Q: We have a target, an NlpC/P60 domain-containing protein from Variovorax, and an 88-residue minibinder.

The target sequence, possibly one domain of the protein, is: MTTAELLNGAPQGALPVSGADIVAAARAHLGTAWRHQGRSREGIDCLGLVLLVAHELALTDFDTRDYARQAEDESMLEQCREHLVEIPRAAARPGDVPVMRFGTNRHIGIFGDYVHGGLSLIHAFSQAPRKVVEHRFSDDWLRGHGASLLAVFRFPGMAA

The binder starts as: MSKGFEKLLKELEKKGDKSTALYLENMAEAKTAQELFEKAKYFVMNAGDFSEKEQEKYIKKLKELAKKNDKKGIEKLIEELVKEILKR

Predicted starting complex, target first:
């Protein structure tokens, strides 16, 4: 057996990660308690959910822990623009990553295919119930929180 | 937990609506009308199925019931809201 044959024995039938794979990975965390800078099923925060899902699916090995001690508007967006593909809101689909503004803070989550139609937001929210939750993503929800959608992102190299 | 909440949790699980189920479980933990009002307010604001106008209306109703210390009235309104979500 040649060295080339051994190297060609690596998994070749692996399919690219899909939006549905991302949604399924995010939903596996529903009910996980919110915890500042959390990265496990013991506790997780908004960025932690996105990073944990990405790590579980081998989409990236990137992580940072200095983001949440700063009321800093641009660092989350800058990291997303560096590592992800920005998508127009109209083209958003399940598995995409919205970044939102809540006052001076930034918030991030994962879009899903909502059980009642349209897009859902899967996110680790620090308000009650302080857990990973999924609910309809809507302008009414954003306005009720005094929030806005800043951008939508997609992991590079995904299946269609 | 009330029998109404238990029935609705089963329906939410059957439909796969884990998020609404989590909110309902959280609300079932409340021991006072005031605690339930605060949890229900967050449910109304975060469920995403209610317009801004609907949110204002329901939160007003919840607040009035909480002022009367009417925990069972709040529970009944929550059940109506969950049933509305299940119909959509």
């Amino acid at each position: 057996m040649t060295t080339a044959e051994l190297l060609n024995g690596a998994p070749q039938g692996a399919l690219p990660v899909s939006g549905a794979d991302i949604v399924a990975a995010a939903r596996a965390h529903l009910g996980t308690a919110w915890r500042h800078q959390g990265r496990s099923r013991e506790g997780i925060d908004c960025l932690g959910l996105v990073l944990l899902v990405a790590h579980e699916l081998a989409l990236t090995d990137f992580d940072t822990r200095d983001y949440a001690r700063q009321a800093e508007d641009e660092s989350m967006l800058e990291q997303c623009r560096e590592h992800l593909v920005e998508i127009p809101r109209a083209a958003a689909r399940p598995g995409d990553v919205p970044v939102m503004r809540f006052g001076t803070n930034r918030h991030i989550g994962i879009f899903g295919d909502y059980v009642h139609g349209g897009l859902s937001l899967i996110h680790a929210f620090s308000q009650a119930p302080r857990k990973v939750v999924e609910h309809r993503f809507s302008d009414d929800w954003l306005r009720g929180h005094g929030a806005s959608l800043l951008a939508v992102f997609r992991f590079p190299g995904m299946a269609a | 937990m009330s029998k109404g909440f238990e029935k609705l949790l089963k329906e939410l699980e059957k439909k796969g609506d884990k998020s609404t189920a989590l909110y309902l479980e959280n609300m079932a933990e409340a021991k006072t009308a005031q605690e339930l009002f605060e949890k229900a307010k967050y449910f109304v604001m975060n469920a995403g199925d209610f317009s801004e106008k609907e949110q204002e209306k329901y939160i007003k109703k919840l607040k009035e019931l909480a002022k009367k210390n009417d925990k069972k009235g709040i529970e009944k309104l929550i059940e109506e809201l969950v049933k509305e979500i299940l119909k959509r």

Where is the site?

A: It centres on the target's strand residues Lys131 to Arg136, with Tyr114 and Phe125. Loops contribute Leu30, Gly31, His116 and Gln127 to Pro129, and a helical stretch adds Asp140, Trp141 and Arg143 to His145. The structures and binding effects are all computed, not measured, and may be mistaken.

Q: Each step is compared with the reference, the best design so far. Beginning in the binder's first helix, would K15V make a stronger or a weaker candidate?

A: Weaker, the predictions suggest. The starting design has no reliable placement on the target, and neither does this variant. Valine removes a positive charge and suits a helix less well than lysine, but no contacts are available to explain the result.

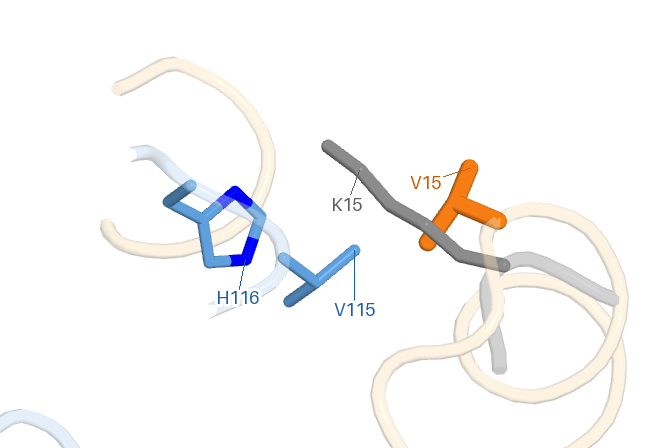
K15V near the target's Val115 and His116, with the old side chain gray, the new one orange and target residues blue. In every panel, a dashed line is a polar contact in that particular model; some don't hold up in repeat predictions, and the text doesn't count them.

Q: Does G48E, in the third helix, make the binder stick better?

A: No, predicted binding is worse. Glutamate puts a negative side chain where glycine had none, and the binder's position stays uncertain, so the cause is unclear.

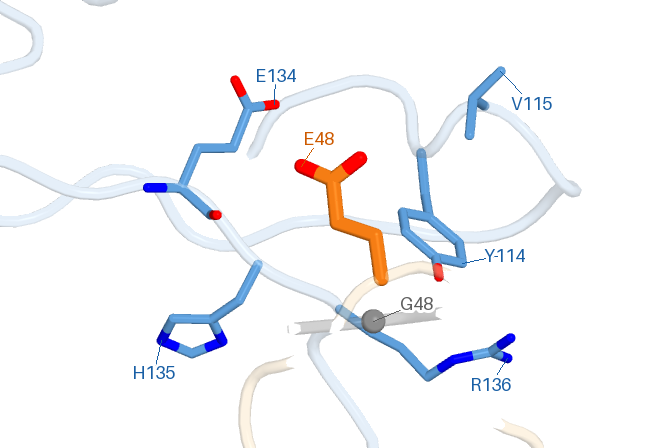
G48E with the target's Tyr114, Val115 and Glu134 to Arg136, the old binder laid onto the new pose.

Q: If I introduce L22N in the second helix, does binding go down?

A: Yes, it is predicted to drop. A hydrophobic side chain becomes a polar amide, but neither version docks convincingly, so no particular contact can be blamed.

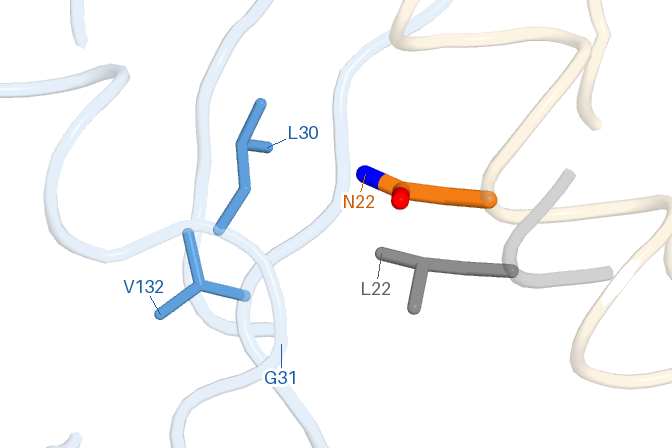
L22N with the target's Leu30, Gly31 and Val132.

Q: What is the expected affinity change for G48D?

A: A predicted decrease. Aspartate, like the longer glutamate, leaves the binder without a settled pose. Both acids fare worse than Gly48, though the models cannot say whether charge or bulk is responsible.

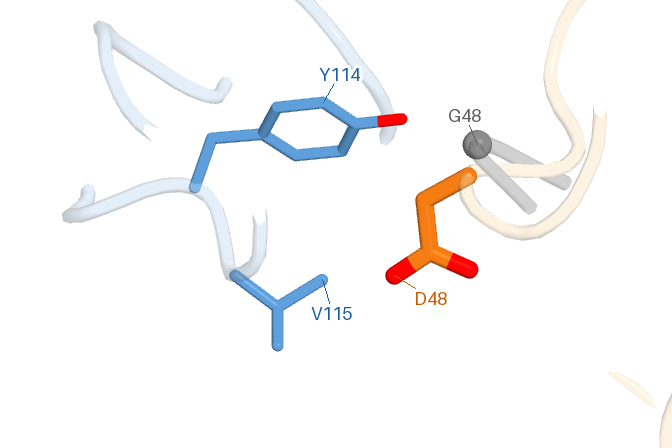
G48D with the target's Tyr114 and Val115, the old binder laid onto the new pose.

Q: Would S19K, in the second helix, be a stronger or a weaker candidate?

A: Weaker, as modelled. Replacing a small hydroxyl side chain with a long, positive one yields no dependable interface to interpret. The starting design is still the reference.

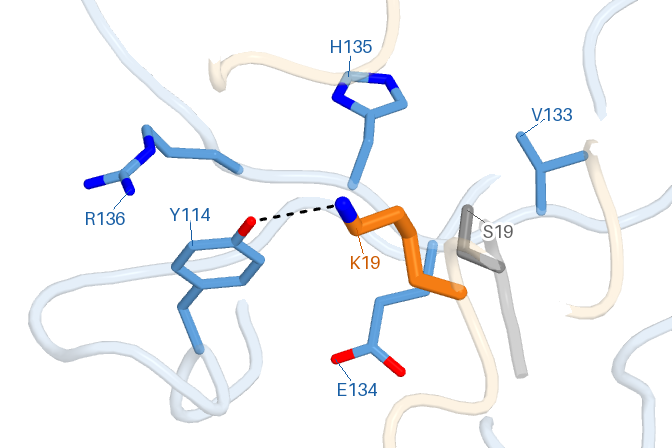
S19K with the target's Tyr114 and Val133 to Arg136.

Q: Does S19N help the binder stick?

A: Yes, predicted binding improves greatly. The binder now takes up a defined position, with Asn19 resting against the target's Glu134 and hydrogen bonding to its backbone. Strand edges can expose backbone groups that need partners, and asparagine's amide plausibly has the right reach for one, where serine is too short and lysine too long and flexible. This design becomes the reference.

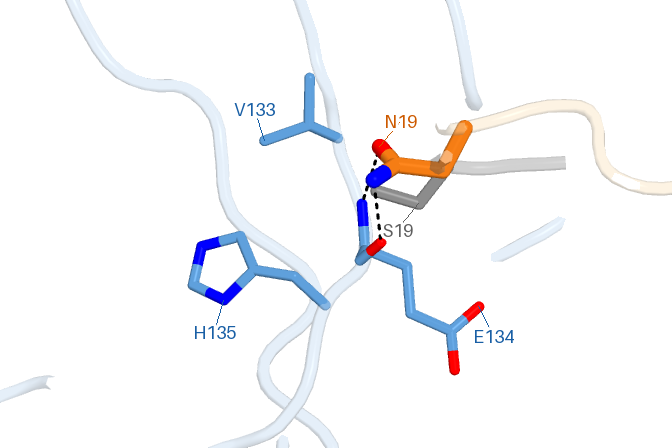
S19N with the target's Val133, Glu134 and His135.

Q: If I now introduce N19F, does binding go down?

A: Yes, it drops sharply in the prediction. The defined pose disappears, and with it the contact with the target's Glu134. A phenyl ring cannot replace the amide's hydrogen bond, and it may also be too bulky to lie so near the strand.

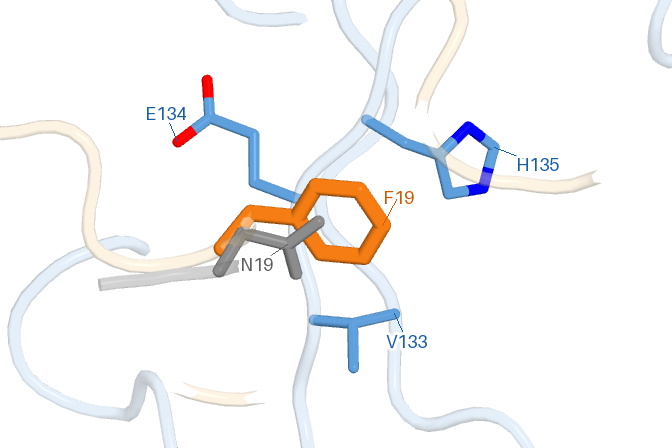
N19F with the target's Val133, Glu134 and His135.

Q: What affinity change is expected for Y23L, one helical turn along?

A: A large computed decrease. In the reference, the binder's Tyr23 lies against the target's Pro129 and Val133, and with leucine the binder can no longer be placed reliably. Aromatic rings pack well on proline, so greasiness alone is probably insufficient here and the broad, flat side chain may matter.

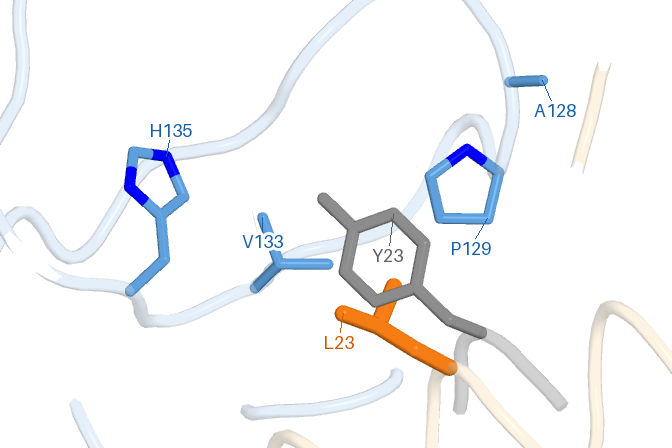
Y23L with the target's Ala128, Pro129, Val133 and His135.

Q: Would N19D make a stronger or a weaker candidate?

A: Far weaker, by prediction, and the pose is lost. Aspartate is nearly the same shape as asparagine, but its charged side chain cannot donate a hydrogen bond and may be repelled by the target's Glu134. Taken with serine, lysine and phenylalanine, this suggests that position 19 needs a neutral donor of just the right length.

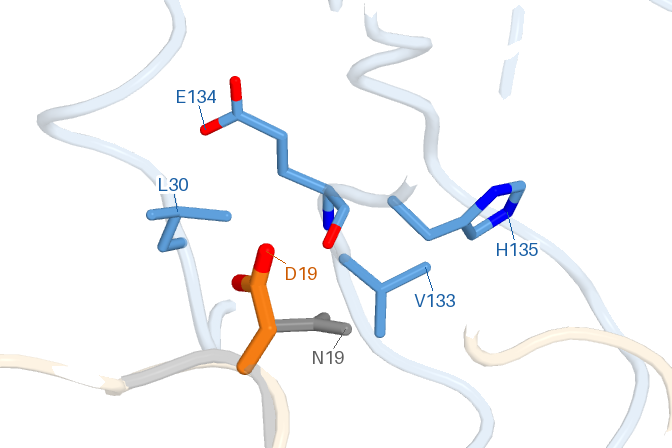
N19D with the target's Leu30 and Val133 to His135, the variant laid onto the earlier design's pose.

Q: Does N46D, in the third helix, make the binder stick better?

A: Yes, modelled binding improves. Asp46 keeps the contacts of Asn46, sitting against the target's His135 and hydrogen bonding to Trp141 and His145. The binder's Tyr42 also gains contact with the target's Phe125. Tryptophan's ring NH is a donor, and histidine's can be, so a charged acceptor probably suits them better than an amide does. The same chemical swap can thus help or harm depending on its partners. N46D joins S19N in the reference.

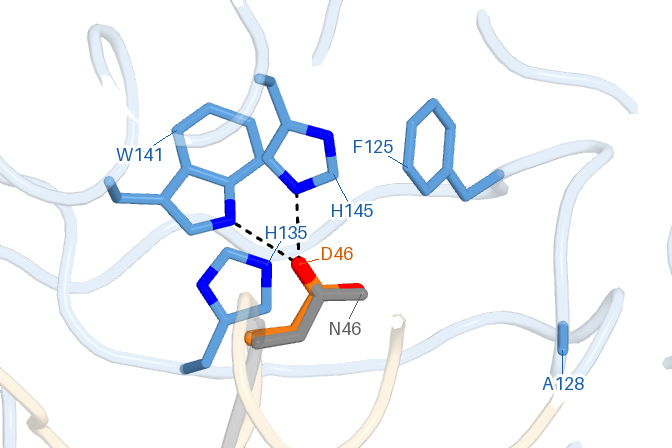
N46D with the target's Phe125, Ala128, His135, Trp141 and His145.

Q: If I introduce K39R in that same helix, does binding go down?

A: No, it is predicted to hold steady. Lys39 only grazes the target's Ala128, while arginine settles against it more fully. The charge is unchanged, and extra contact with so small a side chain apparently adds little. The reference keeps lysine.

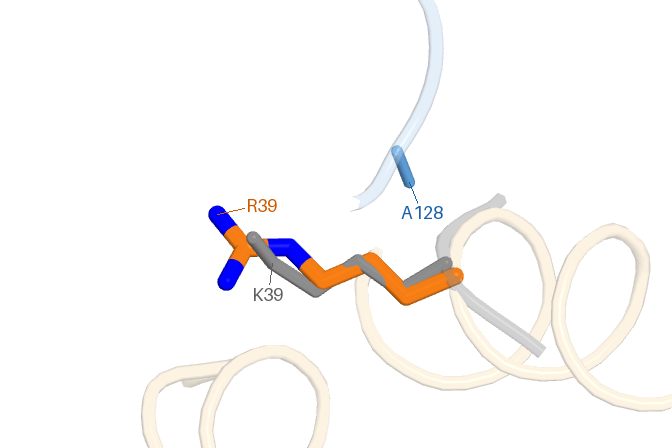
K39R with the target's Ala128.

Q: What is the expected affinity change for L22K?

A: A steep predicted decrease. The binder's Leu22 covers the target's Gly31, and with lysine there is no trustworthy pose. Glycine leaves the backbone open for close packing, which likely favors a nonpolar partner over a charge that needs water. That would also fit the poorer result with asparagine, although that edit is made in a design with no clear pose.

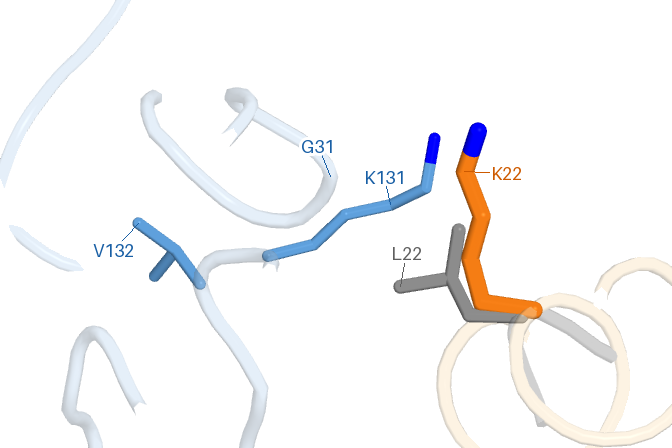
L22K with the target's Gly31, Lys131 and Val132, the variant laid onto the earlier design's pose.

Q: Would S51Y, in the loop after the third helix, be stronger or weaker?

A: Neither; the predictions make it about equivalent. Serine and tyrosine both just brush the target's Asp140, so the ring finds no new partner. The binder's Tyr42 loses its contact with Phe125 at no evident cost, hinting that this contact is dispensable. Ser51 stays.

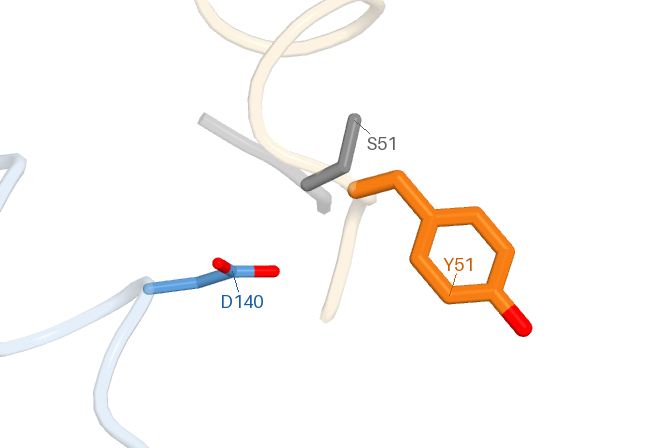
S51Y with the target's Asp140.

Q: Does M45Y, in the third helix, make the binder stick better?

A: No, computed binding stays roughly where it is. Met45 leans on the target's His145. Tyrosine does too, and also reaches Gly144, hydrogen bonding to its backbone. The new bond may merely replace one with water, but the contacts leave the lack of gain unexplained. The edit is not carried forward.

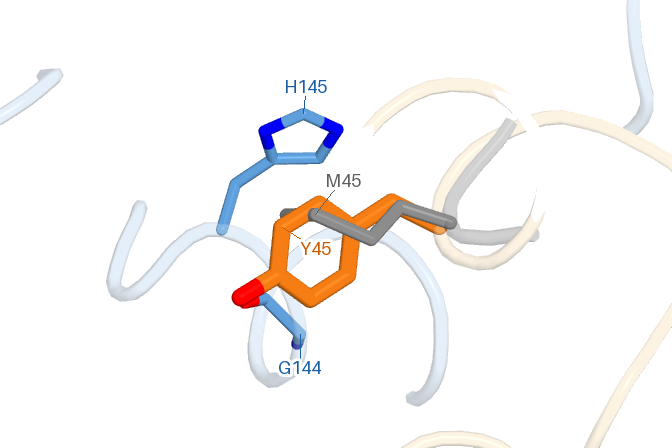
M45Y with the target's Gly144 and His145.

Q: If I introduce Y42E, also in that helix, does binding go down?

A: Yes, the prediction falls a long way. The binder's Tyr42 nestles among the target's Phe125, Gln127, Ala128 and His145 and hydrogen bonds to Gln127. With glutamate, the binder has no secure placement. It probably cannot fill the ring's space, and it would bring a charge into a partly nonpolar patch.

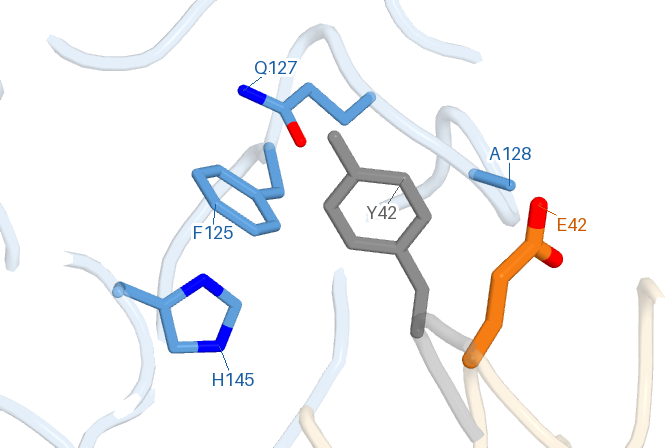
Y42E with the target's Phe125, Gln127, Ala128 and His145.

Q: What affinity change is expected for F50Y, in the loop after the third helix?

A: A large predicted increase. Phe50 has no consistent contact with the target, and Tyr50 only skims Asp140. The gains lie nearby, in the binder's fourth helix: the backbone of Glu52 now hydrogen bonds to Asp140, and Gln55 bonds to the backbone of Asp140. The added hydroxyl may settle the loop so that these residues line up, an indirect effect that the contacts suggest but cannot establish. This becomes the reference.

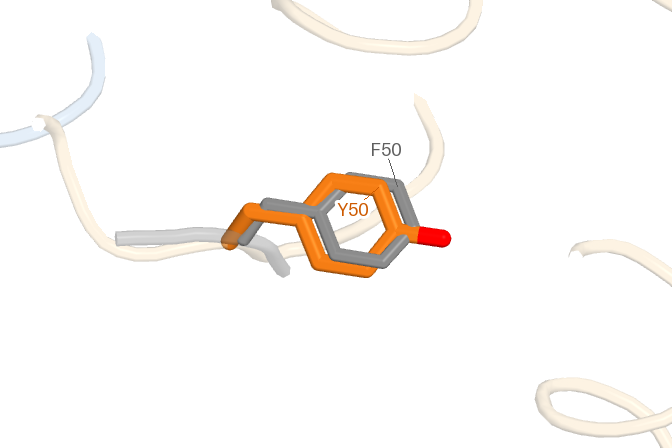
F50Y, with no target residue close enough to be drawn.

Q: Which design comes out best overall?

A: The one carrying S19N, N46D and F50Y. It is predicted to bind far better than the start, and its interface is modelled with confidence.

Its sequence is: MSKGFEKLLKELEKKGDKNTALYLENMAEAKTAQELFEKAKYFVMDAGDYSEKEQEKYIKKLKELAKKNDKKGIEKLIEELVKEILKR

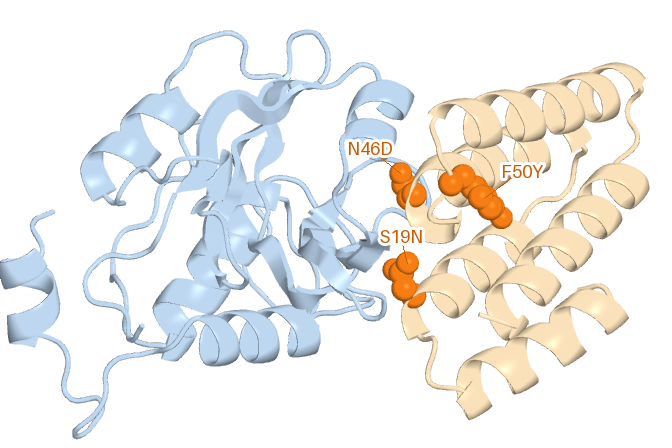
The final complex, with the target pale blue, the binder pale orange and the side chains that differ from the start as orange spheres.

Q: So what does this target want from a binder?

A: In the binder's second helix, the predictions favor asparagine at 19 for the backbone of the target's Glu134, a nonpolar leucine at 22 over Gly31, and an aromatic tyrosine at 23 against Pro129 and Val133. In the third helix, they favor tyrosine at 42, both to pack and to bond with Gln127, and aspartate at 46 to accept hydrogen bonds from Trp141 and His145. Tyrosine is preferred to phenylalanine at 50, seemingly because it helps the binder's Glu52 and Gln55 engage the target's Asp140.

Other modelled contacts are not probed by any edit. The binder's Lys18 bonds to the backbone of the target's Leu30, and its Asn26 rests on Pro129. Its Asp49 hydrogen bonds to Tyr114 and forms a salt bridge with Arg136, while its Glu52 pairs with Arg143 despite lying near the like charge of Asp140.

The predictions argue against charge or bulk at 19, polar or charged side chains at 22, and trading the rings at 23 and 42 for leucine and glutamate respectively. Valine at 15 and acids at 48 also fare worse, though only in a design without a clear pose. Larger side chains at 39, 45 and 51 bring no predicted gain, so matching each partner's shape and chemistry seems to count for more than simply adding contact.